Target, a DNA-binding MarR family transcriptional regulator from Methanococcus voltae: MKYTPNDLISHYIYLIHLELNILNNSLLKDCEITSSQFRVLSCLWVKDGLTQSEIHEYLGIKPSSISGLIDCLEKKGFLKRVVDKEDARINRIYLTEKSSEFKECCWEKAIGLNNDILEGFDEQEKEEVKKILVKLYDNVHKRLLNHDK

Starting minibinder: SSEEEERAEERYDELESTLEEVGDALDEAEEDADDKEEDEIAQLRFDADELQDALVGIRNFGGPADDETFERLASIAGYYRRQANELLERVRSR

Predicted complex (target, then binder):
Amino acid sequence: MKYTPNDLISHYIYLIHLELNILNNSLLKDCEITSSQFRVLSCLWVKDGLTQSEIHEYLGIKPSSISGLIDCLEKKGFLKRVVDKEDARINRIYLTEKSSEFKECCWEKAIGLNNDILEGFDEQEKEEVKKILVKLYDNVHKRLLNHDK
Amino acid sequence: SSEEEERAEERYDELESTLEEVGDALDEAEEDADDKEEDEIAQLRFDADELQDALVGIRNFGGPADDETFERLASIAGYYRRQANELLERVRSR
Repeated sequence: MKYTPNDLISHYIYLIHLELNILNNSLLKDCEITSSQFRVLSCLWVKDGLTQSEIHEYLGIKPSSISGLIDCLEKKGFLKRVVDKEDARINRIYLTEKSSEFKECCWEKAIGLNNDILEGFDEQEKEEVKKILVKLYDNVHKRLLNHDK
Repeated sequence: SSEEEERAEERYDELESTLEEVGDALDEAEEDADDKEEDEIAQLRFDADELQDALVGIRNFGGPADDETFERLASIAGYYRRQANELLERVRSR
């Protein structure tokens, strides 16, 4: 029996990601940042002070690409590099006050898109989709934690 | 079938040709891009690279993807080509 890409759940997750990226970039056009730049900021909004390597690992973006994104955001005044207190070879990436003010500007658009993609779902269906996705997320995470053992 | 697999290869080739056109347009636009255009170029390169990675994975799978998958991938690739060409035109018109 021959498998196709359509047999995998991950296939649809990735296709959804590709099209959402297009929609997010269109929404962020008025904010004068790209969707990739927004993804970097979003990581730091969850946890400030990450290294470039940690941001790369979180986003799965090539190291050369993440360096350019951080440089651009620093030039725009959204980020700053700070030498780590305990290891001078390490630079940690911090949000600036401009980033905090910017966050509210863009989150309403992101929430709007989230609601748009749920069009046609009733409240029970929205809850079920969320539960299924969270379970899948947890299973993937558990597998990743065991990968190094 | 052999015919299904040959049709899939033709569709993959067309998608990859479209992405090559995106890269070519972005390479040309970059020569005279301003700061905002450089941001757009970087994003389109990143987006095209993600699609290229998806195509490699799908193409190397055991059997071909369904027609809807190909139609969606073509729509995405076409969107990137349109964006790259519009960007190049803006750069050329200055």

All structures and outcomes described here are computed predictions, plausible but not checked by experiment.

The first variant carries D47L, in the binder's second helix, where the aspartate hydrogen-bonds to target N21. It ranks worse than the starting design, which remains the reference, meaning the best design so far. The leucine rests against N21, and binder E50 takes over the hydrogen bond. Since N21 still has a polar partner, the contacts do not clearly explain the drop.

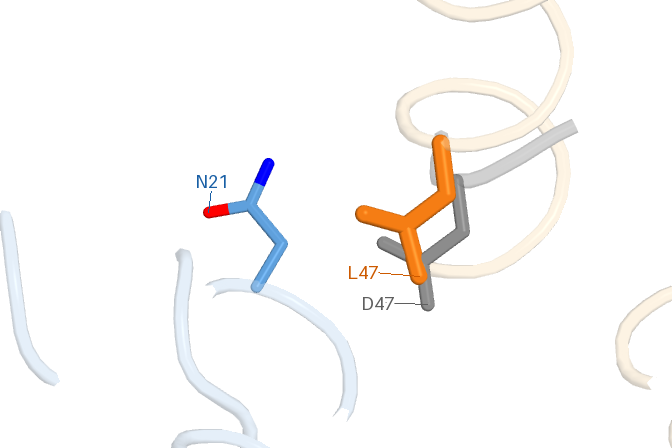
D47L beside target N21, with the old side chain in gray, the new one in orange and target residues in blue. Throughout, dashed lines are the polar contacts of just the one model drawn; the description keeps to bonds found in a majority of the models.

Q43G/D47E changes the same aspartate along with binder Q43, one helical turn away, which lies against target N25 and hydrogen-bonds to T34, S35 and S36. The pair is predicted to be tolerated, with no real gain, and is not kept. The glycine only grazes target S35, while the longer glutamate touches N21 and hydrogen-bonds to N25. Gains at one position may offset losses at the other.

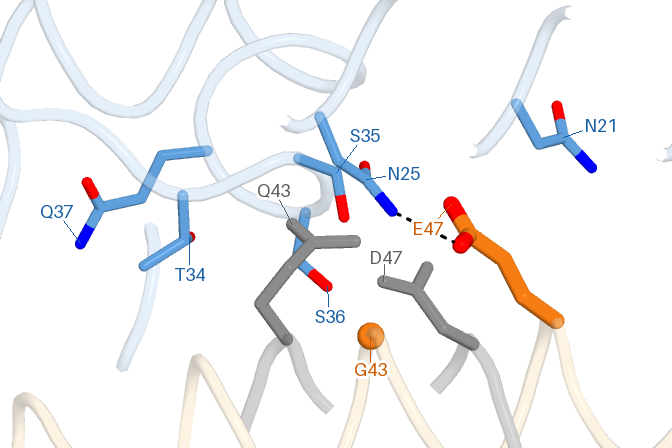
Q43G/D47E with target N21, N25 and T34 through Q37.

E50Y replaces a second-helix glutamate that hydrogen-bonds to target H17 and, through its backbone, to Y14. The mutation is predicted to be severely damaging. The tyrosine lies against target H17 and L18 but makes neither hydrogen bond, and binder A54 loses touch with target Y14. This site probably suits a flexible hydrogen-bond acceptor better than a bulky ring.

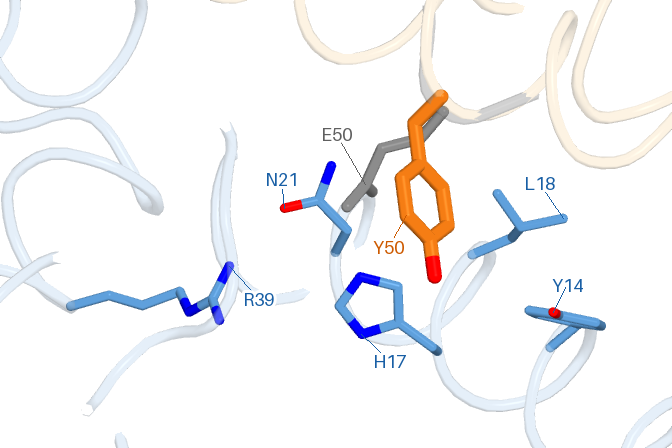
E50Y among target Y14, H17, L18, N21 and R39.

D47T/F61Y alters the binder aspartate that bonds to target N21, together with a phenylalanine at the end of the second helix that nestles among target Y3, T4, P5 and L8. This variant ranks far worse. The binder can no longer be placed reliably on the target, so there are no new contacts to interpret, and neither mutation can be singled out.

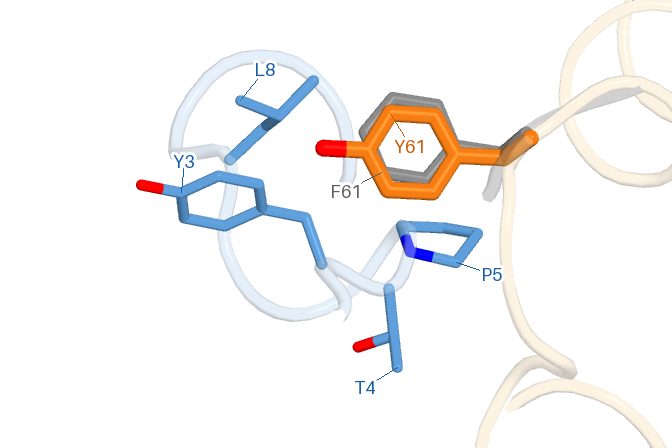
F61Y near target Y3, T4, P5 and L8, with the variant laid onto the reference's pose.

F61N exchanges that same ring, which sits against the target's N-terminal stretch, for a small amide. The ranking hardly moves, and the reference stays. The asparagine only brushes target Y3 and P5, which suggests that the ring contributes less than its broad contact would imply.

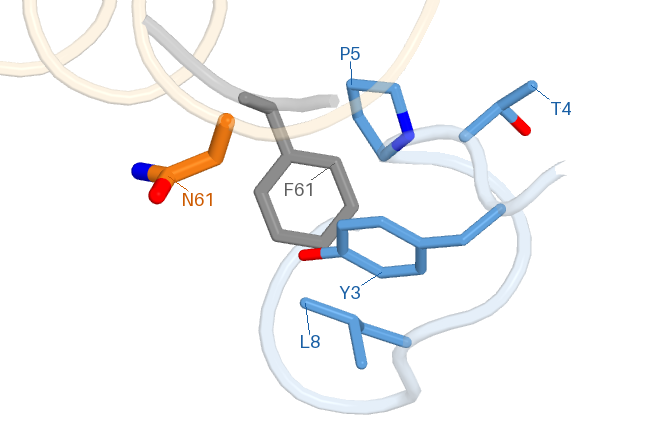
F61N with target Y3, T4, P5 and L8.

A54L/A65R enlarges two binder alanines: A54 in the second helix, against target Y14, and A65 in the following loop, against target P5. Together they are predicted to destabilize the complex greatly, and no dependable binding arrangement emerges. Either larger side chain could crowd a close approach between the chains, but their effects cannot be separated.

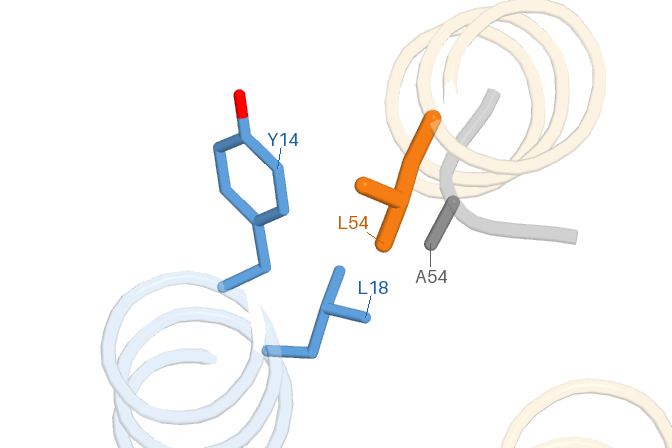
A54L beside target Y14 and L18.

Early in the second helix, D39Y replaces an aspartate that hydrogen-bonds to target Q37 and forms a salt bridge with K76. The result ranks far below the reference. The tyrosine gives up both interactions to lean on target S36, and binder Q43 and F46 also lose contacts. The salt bridge vanishes harmlessly in Q43G/D47E, so its loss alone seems an insufficient cause; a larger, less polar side chain may also disturb how this end of the helix sits.

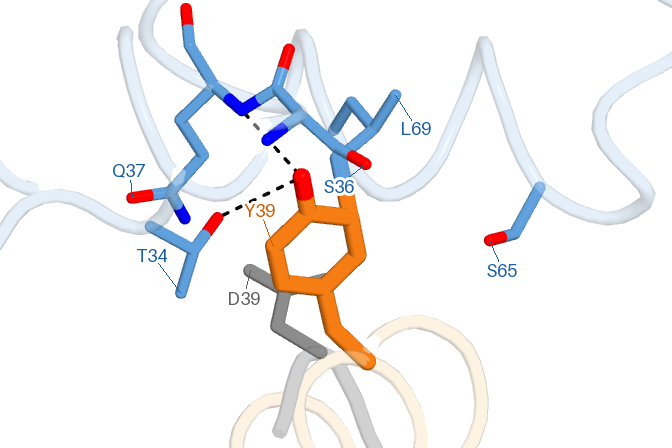
D39Y with target T34, S36, Q37, S65 and L69, with the old binder laid onto the new pose.

P64I falls in the loop between the binder's second and third helices, where the proline just skims target T4 and P5. It is predicted to be tolerated but is not carried forward. The isoleucine remains equally peripheral. Elsewhere, the salt bridge from binder E5 to target K2 and the backbone hydrogen bond from binder G63 to target Y3 disappear, so both look dispensable.

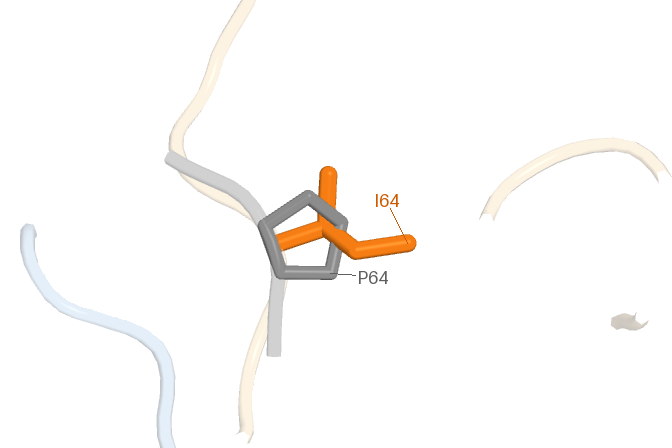
P64I, with no target residue close enough to be drawn.

F46I swaps a second-helix phenylalanine, which touches target I61, for a branched aliphatic residue. The mutation is predicted to be advantageous, and this variant becomes the reference. The isoleucine settles against target S65 and L69, while the hydrogen bond to target N21 passes from binder D47 to E50. A compact nonpolar side chain probably fits this largely hydrophobic patch better than a flat ring.

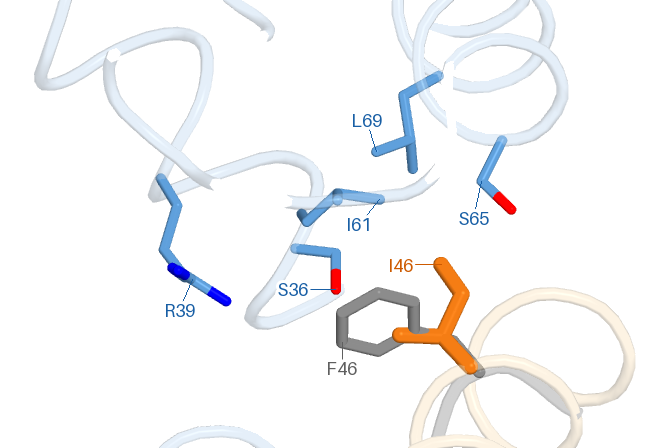
F46I among target S36, R39, I61, S65 and L69.

On this new background, D49Y replaces a second-helix aspartate that forms a salt bridge with target K62. It ranks worse and is dropped. The tyrosine lies along the lysine, but that contact probably does not make up for the lost pairing of opposite charges.

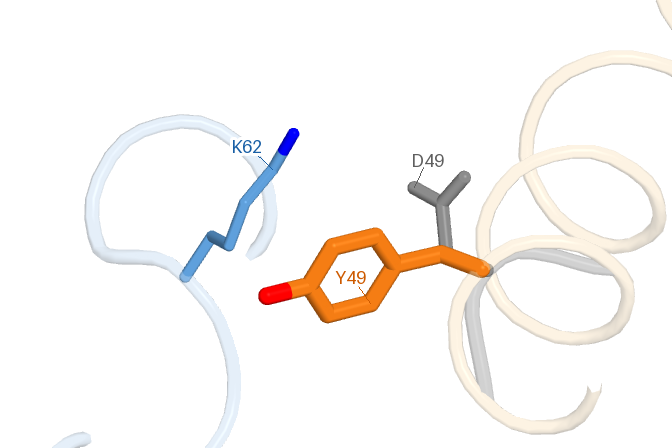
D49Y beside target K62.

I46A shortens the binder isoleucine that meets target S65 and L69. Strong destabilization of the complex is predicted. The alanine makes no lasting contact with the target, and the salt bridge from binder D49 to target K62 is lost too. Taken with F46I, this suggests that the patch needs enough nonpolar bulk to reach it, in a suitable shape.

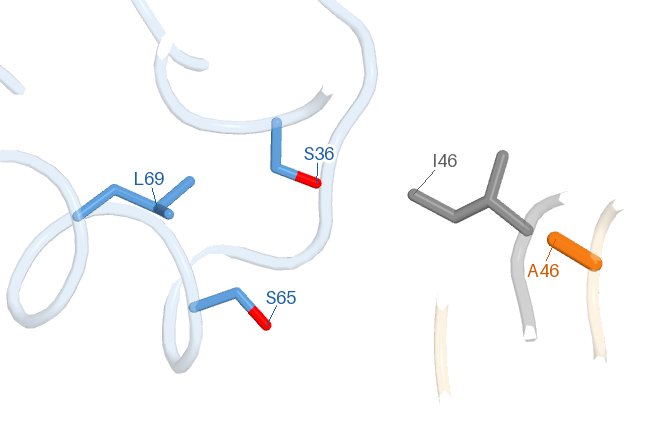
I46A with target S36, S65 and L69.

Q43N removes one methylene from the binder glutamine that touches target N25 and hydrogen-bonds to T34, S35 and S36. The variant ranks better and takes over as the reference, with F46I retained. The asparagine hydrogen-bonds to target N25 and S36, including the S36 backbone, and stays against T34, while binder I46 now also reaches target I61. The shorter amide may let the helix sit more snugly while still satisfying this polar cluster.

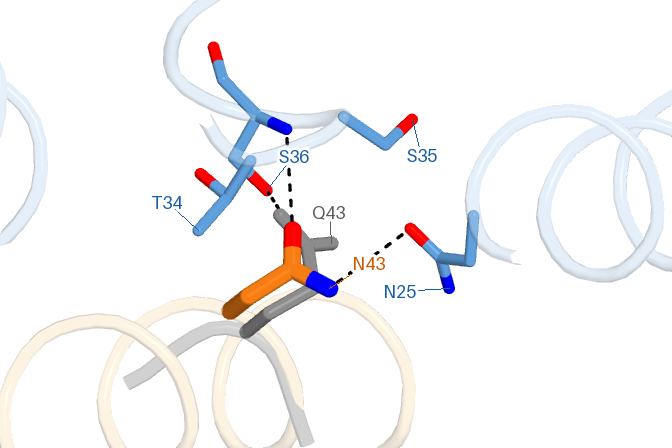
Q43N with target N25, T34, S35 and S36.

D47L/L51F changes two second-helix residues a turn apart: D47, which now hydrogen-bonds to target N25, and L51, which scarcely reaches target L18. The pair is predicted to stabilize the complex, and both mutations join the reference. L47 lies against target N21 and N25, and F51 against L18. Binder A54 shifts from target Y14 to L18, and Y79 in the binder's third helix supplies a hydrogen bond to N25.

Fuller burial of target L18, with N25 still paired, is a plausible reason. However, D47L alone ranks worse in the starting design, and this variant also contains F46I and Q43N. The leucine may be useful in its new surroundings, or F51 may simply outweigh its cost.

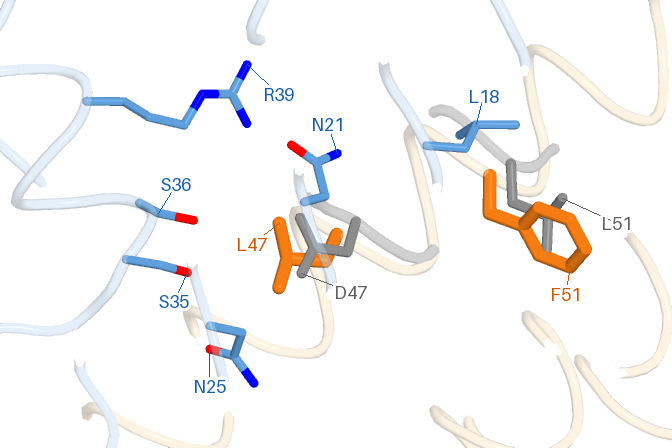
D47L/L51F with target L18, N21, N25, S35, S36 and R39.

N43H/I58M replaces the binder asparagine bonded to target N25, S35 and S36, along with an isoleucine late in the second helix that touches target P5. The combination is predicted to be highly damaging. The histidine keeps the bonds to N25 and S36 but not the one to S35. The methionine contacts target Y14 instead of P5, and binder F61 comes away from target T4 and P5. Crowding by the histidine or loosening near the target's N-terminus could each be responsible.

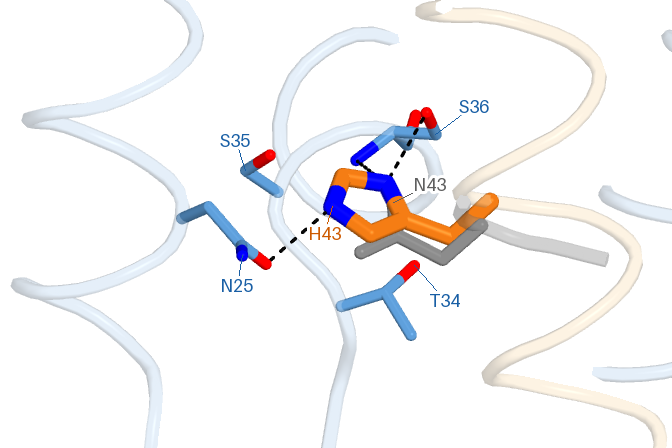
N43H with target N25, T34, S35 and S36.

D39I/P64N changes the binder aspartate paired with target K76 and the loop proline that lightly touches target T4 and P5. It ranks far worse than the reference. The isoleucine contacts target Q37, C72 and K76 but offers the lysine no countercharge, while the asparagine stays at the margin. The results for D39Y and P64I make position 39 the likelier cause, although this variant does not isolate it.

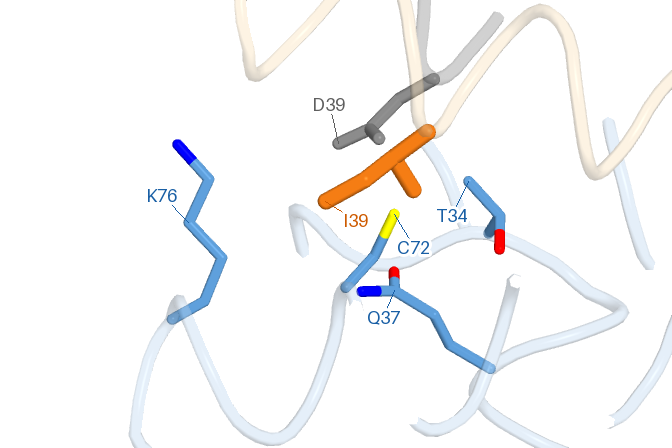
D39I with target T34, Q37, C72 and K76.

E5Y, in the binder's first helix, replaces a glutamate that forms a salt bridge with target K2. The predicted effect is neutral, so the reference is unchanged. The tyrosine finds no persistent partner on the target. As with P64I, losing this salt bridge seems to matter little, perhaps because it lies at an exposed chain end.

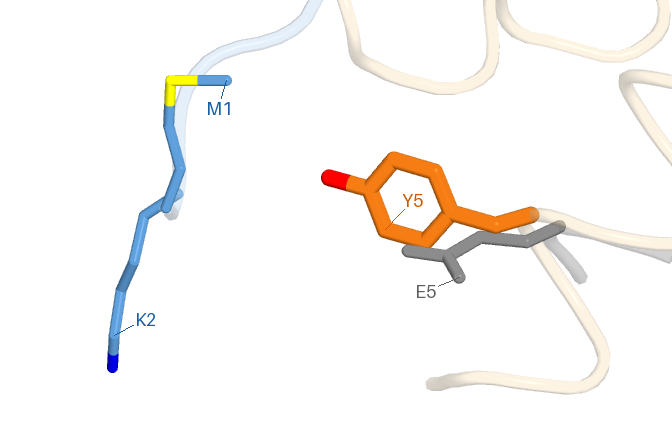
E5Y near target M1 and K2.

The best design overall carries Q43N/F46I/D47L/L51F, ranks far better than the start and has a confidently predicted interface: SSEEEERAEERYDELESTLEEVGDALDEAEEDADDKEEDEIANLRILADEFQDALVGIRNFGGPADDETFERLASIAGYYRRQANELLERVRSR

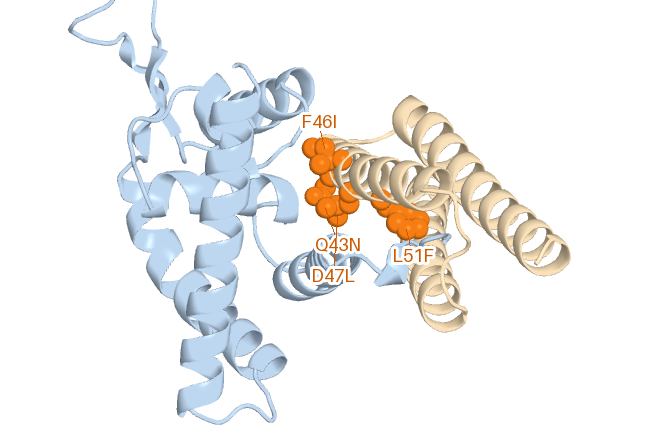
The whole final complex, with the target in pale blue, the binder in pale orange and side chains that differ from the start as orange spheres.

Against this target, the predictions favor a binder whose second helix combines well-fitted nonpolar side chains with compact polar ones. Binder position 46 does best with isoleucine against target I61, S65 and L69, and position 43 with asparagine bonding to target N25, S35 and S36. Binder L47 and F51 are favored as a pair in that setting, covering target L18, N21 and N25. Acidic residues are preferred at binder positions 39, 49 and 50: in the final model, D39 pairs with target K76, D49 with K62, and E50 with H17, N21 and R39. Binder D66, T69, R72, I76 and Y79 extend the interface across target N6, H11, L18, E19, I22 and N25, but their importance is untested.

The predictions argue against tyrosine in place of those three acids, alanine at binder position 46, and D47L alone in the starting design. They also disfavor D47T/F61Y, A54L/A65R, N43H/I58M and D39I/P64N as combinations. Binder positions 5, 61 and 64, near the target's N-terminus, each tolerate the single mutation tried there but gain nothing from it.